Researcher: A histidine in a loop is the most distinctive residue of this site on D-ribose pyranase from Actinomycetes, our target. The binder is a nanobody. Which sequences are we starting from?

Target, D-ribose pyranase: MSNSPSNSADDNQLRKVHRMINGSVTHPDVLAALARAGHTSKVLIADGHFPAATLLSPQVPRVFLNYAPGLLSVSDVLGPLLEAVEVQDVVAATFEDGSKPPIWEDYLRLLPDHLHLGEVKGSELTTAFTDQELGLAILTGELRAASCIVLTLGLRTS

Starting nanobody: DVQLVESGGGLVNPGGSLRLSCAASGRTDSIIGMGWFRQAPGKEREFVVAIIGGYLIPDAVSLEGRFTISRDNAKNTVYLQINSLRPEDTAVYYCASQRPGGLGGSFDEDDIDYWGQGTLVTVSS

Backbone model:
């Protein structure tokens, strides 16, 4: 990273800061939480209906990406996150009858082929993690029902 | 424009079970959460159990898992199964529903948009 003294010659400091972050995730609070997370830590990406204030302990770090209804979607968050971290396991919510919510079409498109997509009914979602495993909860504006997904972080290989 | 109608209340013996129903009508496409509160004589209304967006908020620890909610989406109806009834469970039970909105979804009394009229459960002593 270089720090140019000229405002006119090479982008202001603001333009240089934008180009210093070369990963798919640029959100500073997400990056900080991921940097603290270790192997086997879990990340919850929650839809806009998930009652985080009730179901998660206060100690679980939260990042709010629910800018407006439908924004961001869980899929908007999942894609860049999969590029930024190694994931060894994935568990996603289903409806109570076990059928797959609509968002599962996005999961099948976004997830690498080697990851098996596990299932958990929405009513049992919190069995997919403990408070101490959960290194980050990302709360989105996703409107599709039962669209929560839990990632287990793996070892970086490159 | 949502109406909630509870049914199934009545007199029961201690140790018995009861199933309450709450049918929603009107603008039911605006409902994201449904659940139950209760109010015993001389007490504040308290949360019992709810489903929000398909996620279960279980009964309070003090209720010891005796209260279970289920939902029939086709009928826009939720059910409250009450097991191992005790005299202190005597209360008016209220169905409640909420629209989408709020920060991260909660089922607090302040977040309830529609209430039913309530159904009385009396547990004999």
């Amino acid at each position: 990273m270089s720090n140019s003294p000229s405002n006119s010659a090479d982008d202001n400091q603001l333009r240089k800061v934008h180009r210093m972050i070369n990963g798919s995730v640029t959100h500073p609070d997400v990056l900080a939480a991921l940097a603290r997370a270790g192997h086997t830590s879990k990340v919850l990406i929650a839809d806009g209906h998930f009652p985080a204030a009730t179901l998660l302990s206060p100690q679980v770090p939260r990042v709010f990406l629910n800018y407006a209804p439908g924004l961001l979607s869980v899929s908007d968050v999942l894609g860049p996150l999969l590029e930024a971290v190694e994931v060894q396991d994935v568990v996603a919510a289903t409806f109570e009858d076990g059928s797959k919510p609509p968002i599962w079409e996005d999961y099948l498109r976004l997830l690498p082929d080697h990851l098996h997509l596990g299932e958990v009914k929405g009513s049992e979602l919190t069995t997919a993690f403990t408070d101490q495993e959960l290194g980050l909860a990302i709360l989105t504006g996703e409107l599709r029902a039962a669209s929560c997904i839990v990632l287990t972080l793996g070892l970086r290989t490159s | 424009d949502v109406q909630l109608v509870e049914s199934g209340g009545g007199l029961v013996n201690p140790g018995g079970s009861l199933r309450l129903s709450c049918a929603a009508s009107g603008r039911t496409d605006s409902i994201i959460g449904m659940g139950w509160f209760r109010q015993a004589p001389g007490k504040e209304r308290e949360f019992v159990v709810a489903i929000i967006g398909g996620y279960l908020i279980p009964d309070a620890v003090s209720l010891e898992g005796r209260f279970t909610i289920s939902r029939d989406n086709a009928k826009n109806t939720v059910y409250l199964q009450i097991n191992s009834l005790r005299p202190e469970d005597t209360a008016v039970y209220y169905c409640a529903s909420q629209r989408p909105g709020g920060l991260g979804g909660s089922f607090d009394e302040d977040d309830i948009d529609y209430w039913g009229q309530g159904t009385l459960v009396t547990v004999s002593s």

Modeller: Each chain is numbered sequentially as shown, so antibody numbering schemes don't apply. The histidine is H49, in the target loop running from D47 to P51. In the starting model, two binder side chains pack against it: I32 from CDR1 and Y55 from CDR2. Y55 also reaches F50, P51, G122, L125, A146 and C148 of the target, and hydrogen-bonds to D47 and to the backbone of S147 and C148. Nearby in CDR2, L56 packs on the target's S123 and I57 on its P51. Every statement here about binding, and every outcome, rests on computed structure predictions, not on measurements.

Researcher: Take Y55 first. One candidate carries Y55L and L56F, neighbouring mutations in CDR2. How does it compare?

Modeller: It is inferior by the score, so the starting sequence remains the working design. Y55 had the broad contacts just described, and L56 had S123. The model can't place either new side chain reliably, so their contacts are unknown. Leucine has neither the ring nor the hydroxyl of tyrosine, which probably hurts at 55, but the pair doesn't show how much F56 contributes.

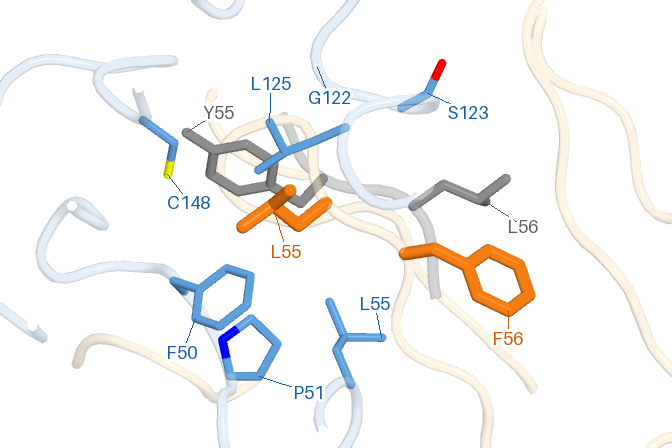
Close-up of Y55L and L56F, old side chains gray and new ones orange, with target residues including F50, P51, S123 and C148 in blue. Throughout, dashed lines are the polar contacts of just the one model drawn; only those that persist from model to model count as bonds in the text.

Researcher: Next, G53H in CDR2 together with S106Y in CDR3?

Modeller: By the score, this candidate is inferior too, and the working design is unchanged. G53 only grazes H49, A145 and A146 of the target, while S106 has no steady contact with it. Neither replacement gets a dependable position. A likely reason is size: histidine is far bulkier than glycine at a spot already close to the target. Y106 could share the blame.

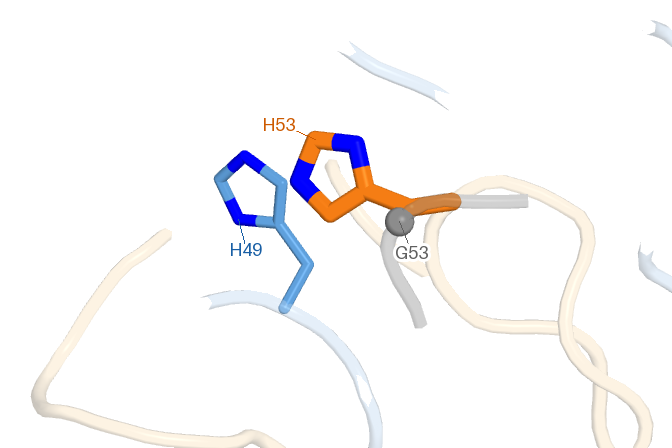
Close-up of G53H beside the target's H49.

Researcher: What if Y55 becomes arginine, Y55R, with G104S in CDR3?

Modeller: That candidate is inferior by the score, and we keep the working design. Y55 loses its ring and hydroxyl again, this time to a long, positively charged chain. G104 had been lightly touching the target's F50, P51 and A52. The prediction is too uncertain to say where R55 or S104 goes. Arginine's charge could in principle suit D47, but it probably doesn't make up for the tyrosine; S104 may also contribute.

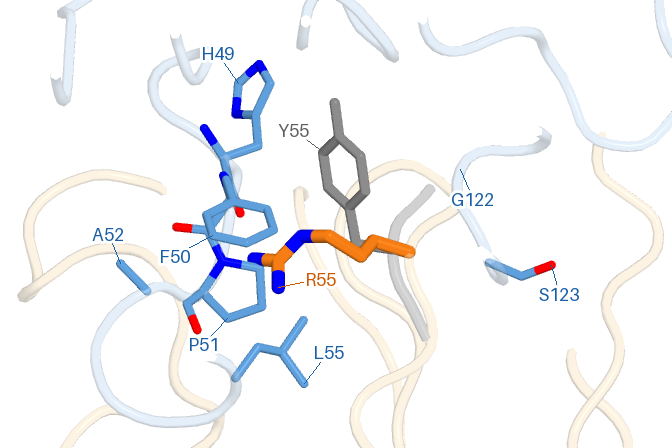
Close-up of Y55R, laid onto the earlier design's pose, near target residues H49, F50, P51 and G122.

Researcher: And G54R with L56H, both in CDR2?

Modeller: Inferior by the score, so nothing is carried forward. G54 skims E96, G122 and S123 of the target, and L56 packs on S123. The new contacts can't be read with confidence. R54 brings a positive charge towards the acidic E96, which might have looked favorable on paper, but its bulk in place of a glycine is a plausible cost. H56 is a second suspect, since it swaps a greasy side chain for a more polar one.

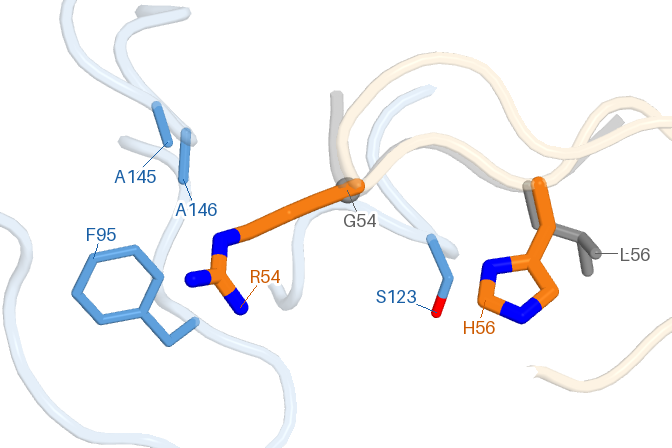
Close-up of G54R and L56H with target residues F95, S123, A145 and A146.

Researcher: Now a single mutation in CDR1, I32A. Does it matter?

Modeller: It does: the candidate is inferior by the score, and I32 stays in the working design. I32 packs on the target's H49. Alanine is also nonpolar but much smaller, so it probably covers less of that histidine, although the model gives no trustworthy placement for A32. Because nothing else changes, the loss belongs to this mutation.

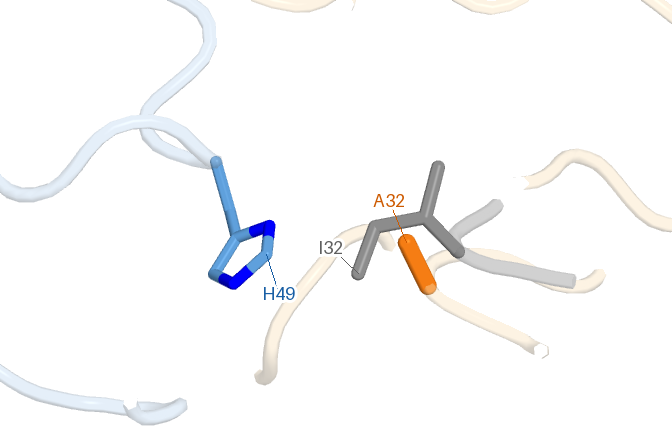
Close-up of I32A beside the target's H49.

Researcher: Over to CDR3 with G102R, again alone. What happens?

Modeller: This candidate is superior by the score and becomes the working design. G102 had no steady contact with the target, and R102 merely grazes G48 and H49. The clearer change is next door, where the binder's L103 now packs on the target's P69 and G141. The benefit may therefore come through that neighbour more than through the arginine's own contacts.

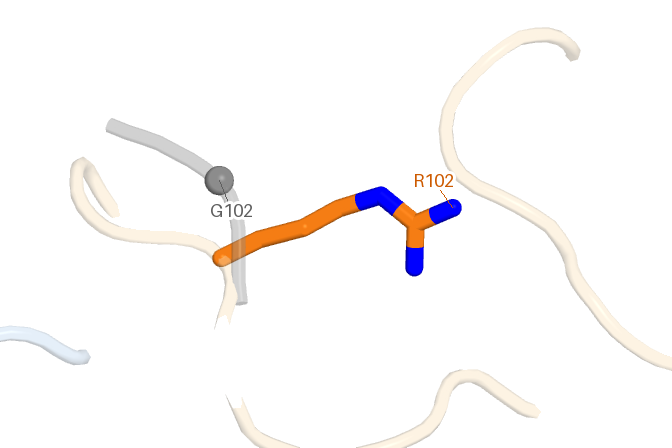
Close-up of G102R, with the old binder laid onto the new pose and no target residue close enough to be drawn.

Researcher: With R102 in place, how do I32D in CDR1 and G53R in CDR2 do together?

Modeller: Far inferior by the score; the working design keeps I32 and G53. I32 packs on H49, and G53 now shares a backbone-to-backbone hydrogen bond with the target's A146. Neither new side chain is placed with any certainty. Aspartate puts a negative charge where a nonpolar side chain had been, and arginine puts bulk where there had been none. Either could be costly, and the pair can't separate them.

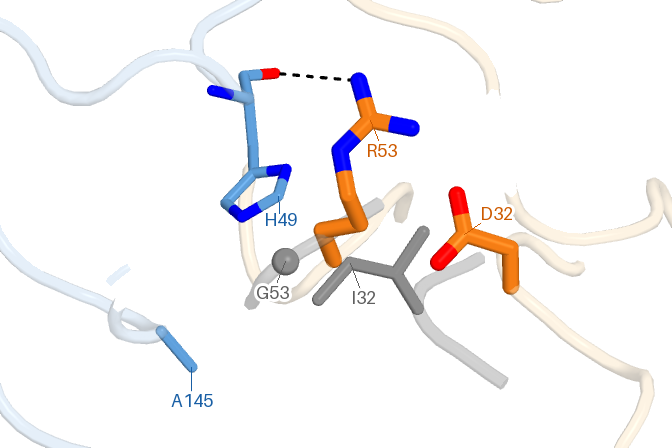
Close-up of I32D and G53R with target residues H49 and A145.

Researcher: Y55R again, now with G105A in CDR3?

Modeller: By the score it is far inferior, and the working design stands. Y55 still has its hydrogen bonds to D47 and to the backbone of S147 and C148, along with most of its packing. G105 lightly touches G48, H49, F50 and P51 of the target. What replaces these contacts is unclear from the model. Losing the tyrosine's ring and hydroxyl is the likelier problem, though even the small methyl group of A105 can't be excluded.

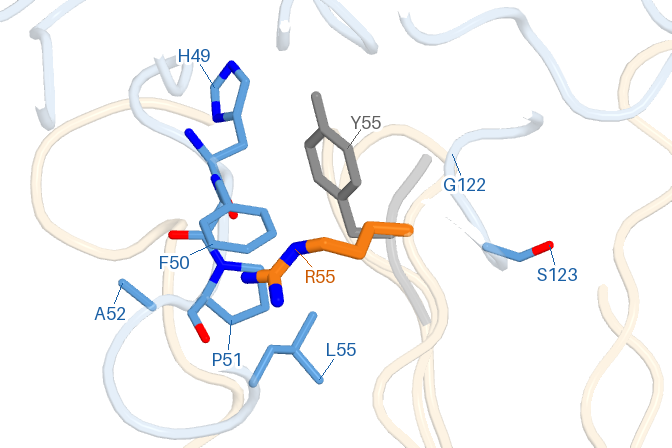
Close-up of Y55R, laid onto the earlier design's pose, near target residues H49, F50, P51 and S123.

Researcher: Does G105Q fare differently, paired with P58A at the far end of CDR2?

Modeller: No, this one is far inferior by the score as well, and it is dropped. P58 brushes the target's L55, while G105 lies against the stretch from G48 to P51. The computed position of neither replacement can be relied on. Glutamine is much larger than glycine and may crowd that loop, but P58A comes with it, so the fault can't be assigned.

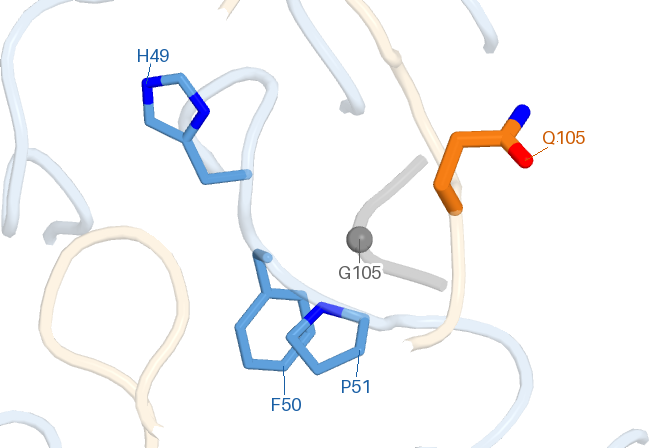
Close-up of G105Q with target residues H49, F50 and P51.

Researcher: Then Y55L with G105S?

Modeller: Far inferior by the score, and the working design is retained. Once more Y55 gives up its polar and packing contacts, and G105 its light touch on the G48 to P51 stretch. The new arrangement is not resolved. Leucine can pack but can't hydrogen-bond through its side chain, which is a probable weakness beside D47. The effect of S105 is not isolated.

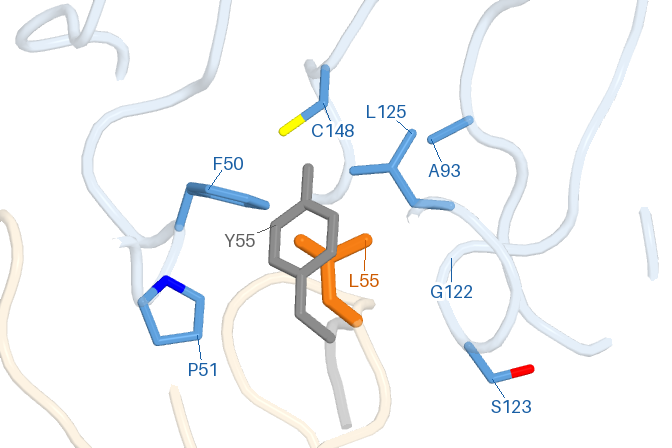
Close-up of Y55L with target residues including F50, P51, G122, L125 and C148.

Researcher: All those Y55 candidates carried a second mutation. What about Y55F on its own?

Modeller: It is inferior by the score, so Y55 remains. This time the new contacts are readable. F55 still packs on D47, F50, P51, G122, L125 and C148 of the target, and adds A146. It loses the packing on H49 and all the side-chain hydrogen bonds, both to D47 and to the backbone of S147 and C148. Phenylalanine is essentially tyrosine without the hydroxyl, so the missing polar contacts are the likely cost.

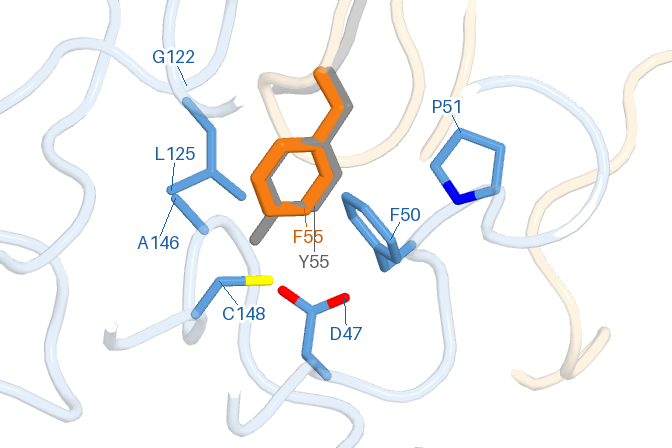
Close-up of Y55F with target residues including D47, F50, P51, A146 and C148.

Researcher: Two conservative mutations next: I52L in CDR2 and L103I in CDR3. Any effect?

Modeller: Yes, the candidate is superior by the score and becomes the working design. Yet the mutated side chains keep the same partners: residue 52 lightly touches H49, and residue 103 packs on G48, N66, A68, P69 and G141 of the target. What appears is a backbone-to-backbone hydrogen bond between the binder's G105 and the target's G48. That may help, but the credit can't be divided between the two mutations.

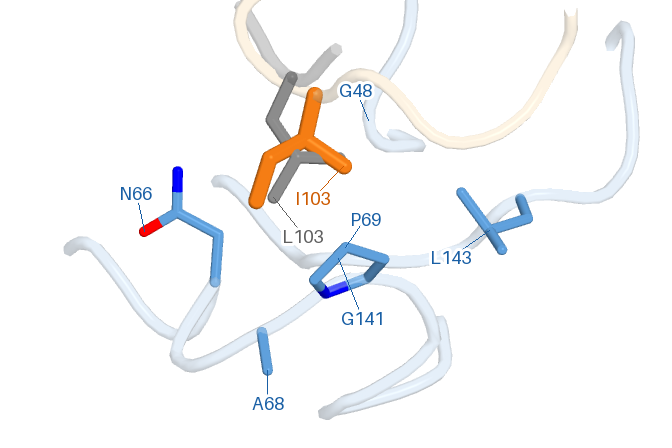
Close-up of L103I with target residues G48, N66, A68, P69, G141 and L143.

Researcher: Now I103L, which restores the original leucine, along with S106T. Which way does it go?

Modeller: Superior by the score, and so the new working design, with L52 retained. L103 packs on the same five target residues as I103 did, and position 106 has no steady target contact before or after. The listed contacts don't explain the gain, and the pair doesn't show which mutation matters.

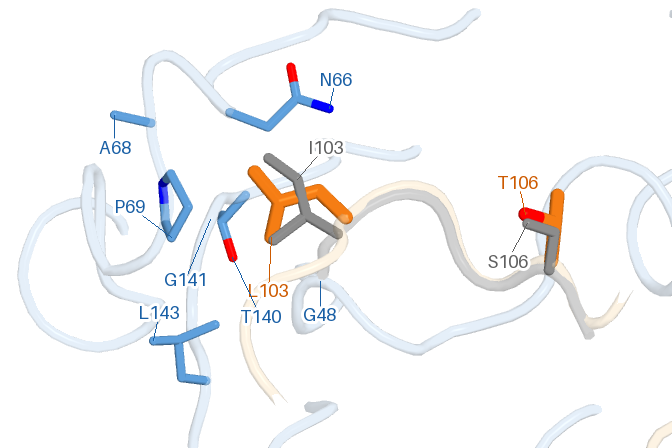
Close-up of I103L and S106T with target residues including G48, N66, P69 and G141.

Researcher: What do larger aromatics do, I32Y in CDR1 with G101F in CDR3?

Modeller: They leave the candidate far inferior by the score, and both are rejected. I32 packs on H49, and G101 only skims P69 and L143 of the target. The predicted pose is too unsure to give new contacts. Both side chains grow considerably, so crowding is a reasonable suspicion, at one position or at both.

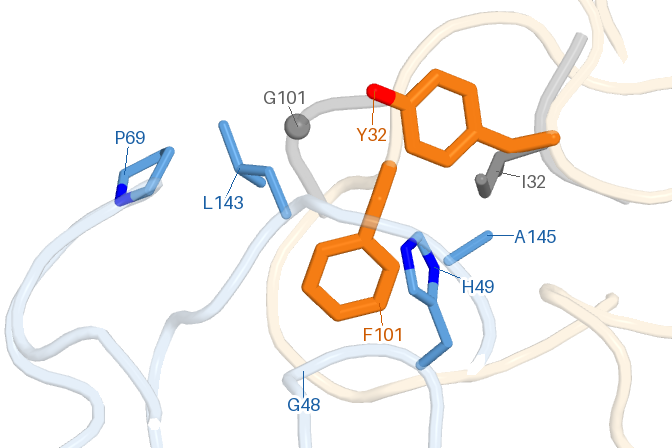
Close-up of I32Y and G101F with target residues G48, H49, P69, L143 and A145.

Researcher: Y55F returns, combined with G104S. Is the result any different on this background?

Modeller: The candidate is far inferior by the score, and the working design holds. F55 packs on F50, P51, G122, L125, A146 and C148, but again lacks the tyrosine's hydrogen bonds and its packing on H49. G104 had a backbone-to-backbone hydrogen bond with the target's G48; S104 just touches that residue. G105 loses its own such bond to G48, and L103 its packing on N66. New contacts to H49, packing from L52 and a hydrogen bond from the backbone of G101, evidently don't compensate. The lost hydroxyl is again a likely factor, with an unknown share from S104.

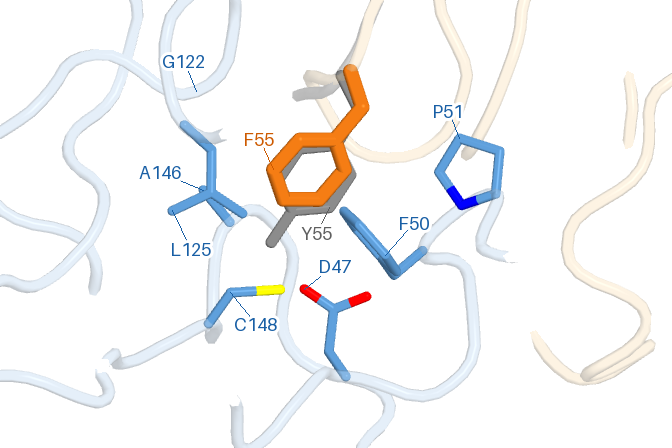
Close-up of Y55F with target residues including D47, F50, P51, L125 and C148.

Researcher: And G105D, this time alone?

Modeller: Far inferior by the score, so G105 stays. The glycine's backbone hydrogen bond with G48 disappears, and D105 packs on the target's P51 instead. L103 loses its packing on N66 and A68. R102 gains a backbone hydrogen bond to H49, while the binder's D72 ends up near the target's D97, two like charges. A charged side chain in place of a glycine probably disturbs this close contact, and here no other mutation shares the responsibility.

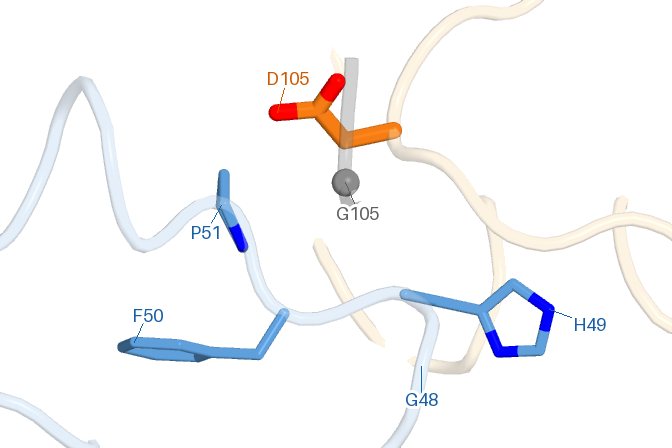
Close-up of G105D with target residues G48, H49, F50 and P51.

Researcher: How about G53L with L103A?

Modeller: By the score, far inferior; neither mutation is kept. G53 has its backbone hydrogen bond with the target's A146, and L103 packs on G48, N66, A68, P69 and G141. The replacements can't be located with confidence. Alanine is too small to cover as much as leucine does, and leucine at 53 adds bulk, so both changes are plausible causes.

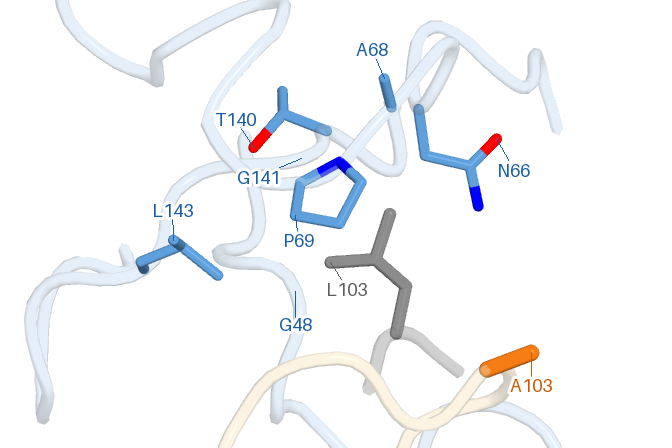
Close-up of L103A, laid onto the earlier design's pose, with target residues including G48, N66, P69 and G141.

Researcher: So which design is best overall, and how does it differ from the start?

Modeller: The working design after I103L and S106T is the best. It differs from the start by I52L, G102R and S106T, and is far superior to it by the score. The model's confidence in its interface is moderate, and whether it really binds is unknown.

Final nanobody: DVQLVESGGGLVNPGGSLRLSCAASGRTDSIIGMGWFRQAPGKEREFVVAILGGYLIPDAVSLEGRFTISRDNAKNTVYLQINSLRPEDTAVYYCASQRPGRLGGTFDEDDIDYWGQGTLVTVSS

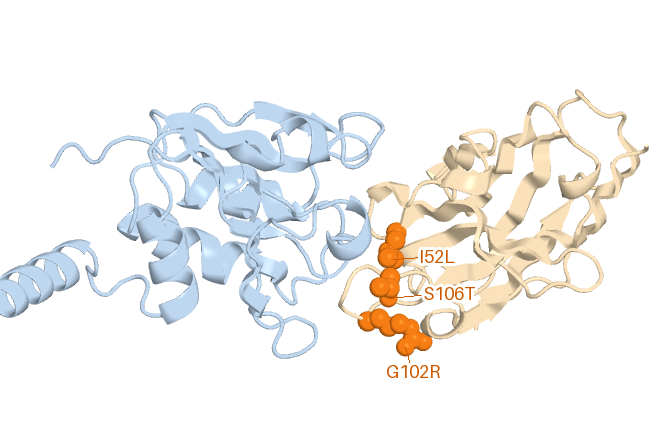
The whole final complex, with the target in pale blue, the binder in pale orange and the side chains that differ from the start as orange spheres.

Researcher: What, then, does this target want from a binder?

Modeller: The predictions favor a tyrosine at 55, where a ring packs among the target's loops and a hydroxyl allows hydrogen bonds to D47 and the S147 and C148 backbone. Phenylalanine alone is inferior there, and the leucine and arginine candidates are too, though those had partner mutations.

At 32, facing H49, they favor a mid-sized nonpolar side chain. Alanine alone is inferior; aspartate and tyrosine appear only in inferior pairs. At 103, a branched nonpolar side chain suits the patch from G48 to G141. Leucine and isoleucine both appear in superior candidates, so the choice between them is open, while alanine is doubtful.

Glycine is favored at 105, where aspartate alone is far inferior and alanine, serine and glutamine fail in pairs. It also looks preferable at 53 and 104, whose backbones hydrogen-bond to A146 and G48, but every test there was paired. Arginine at 102 is supported by a single mutation; L52 and T106 came with partners, so their own value is uncertain.

What to avoid, then, is losing the hydroxyl at 55, shrinking residue 32, or adding a charged side chain at 105.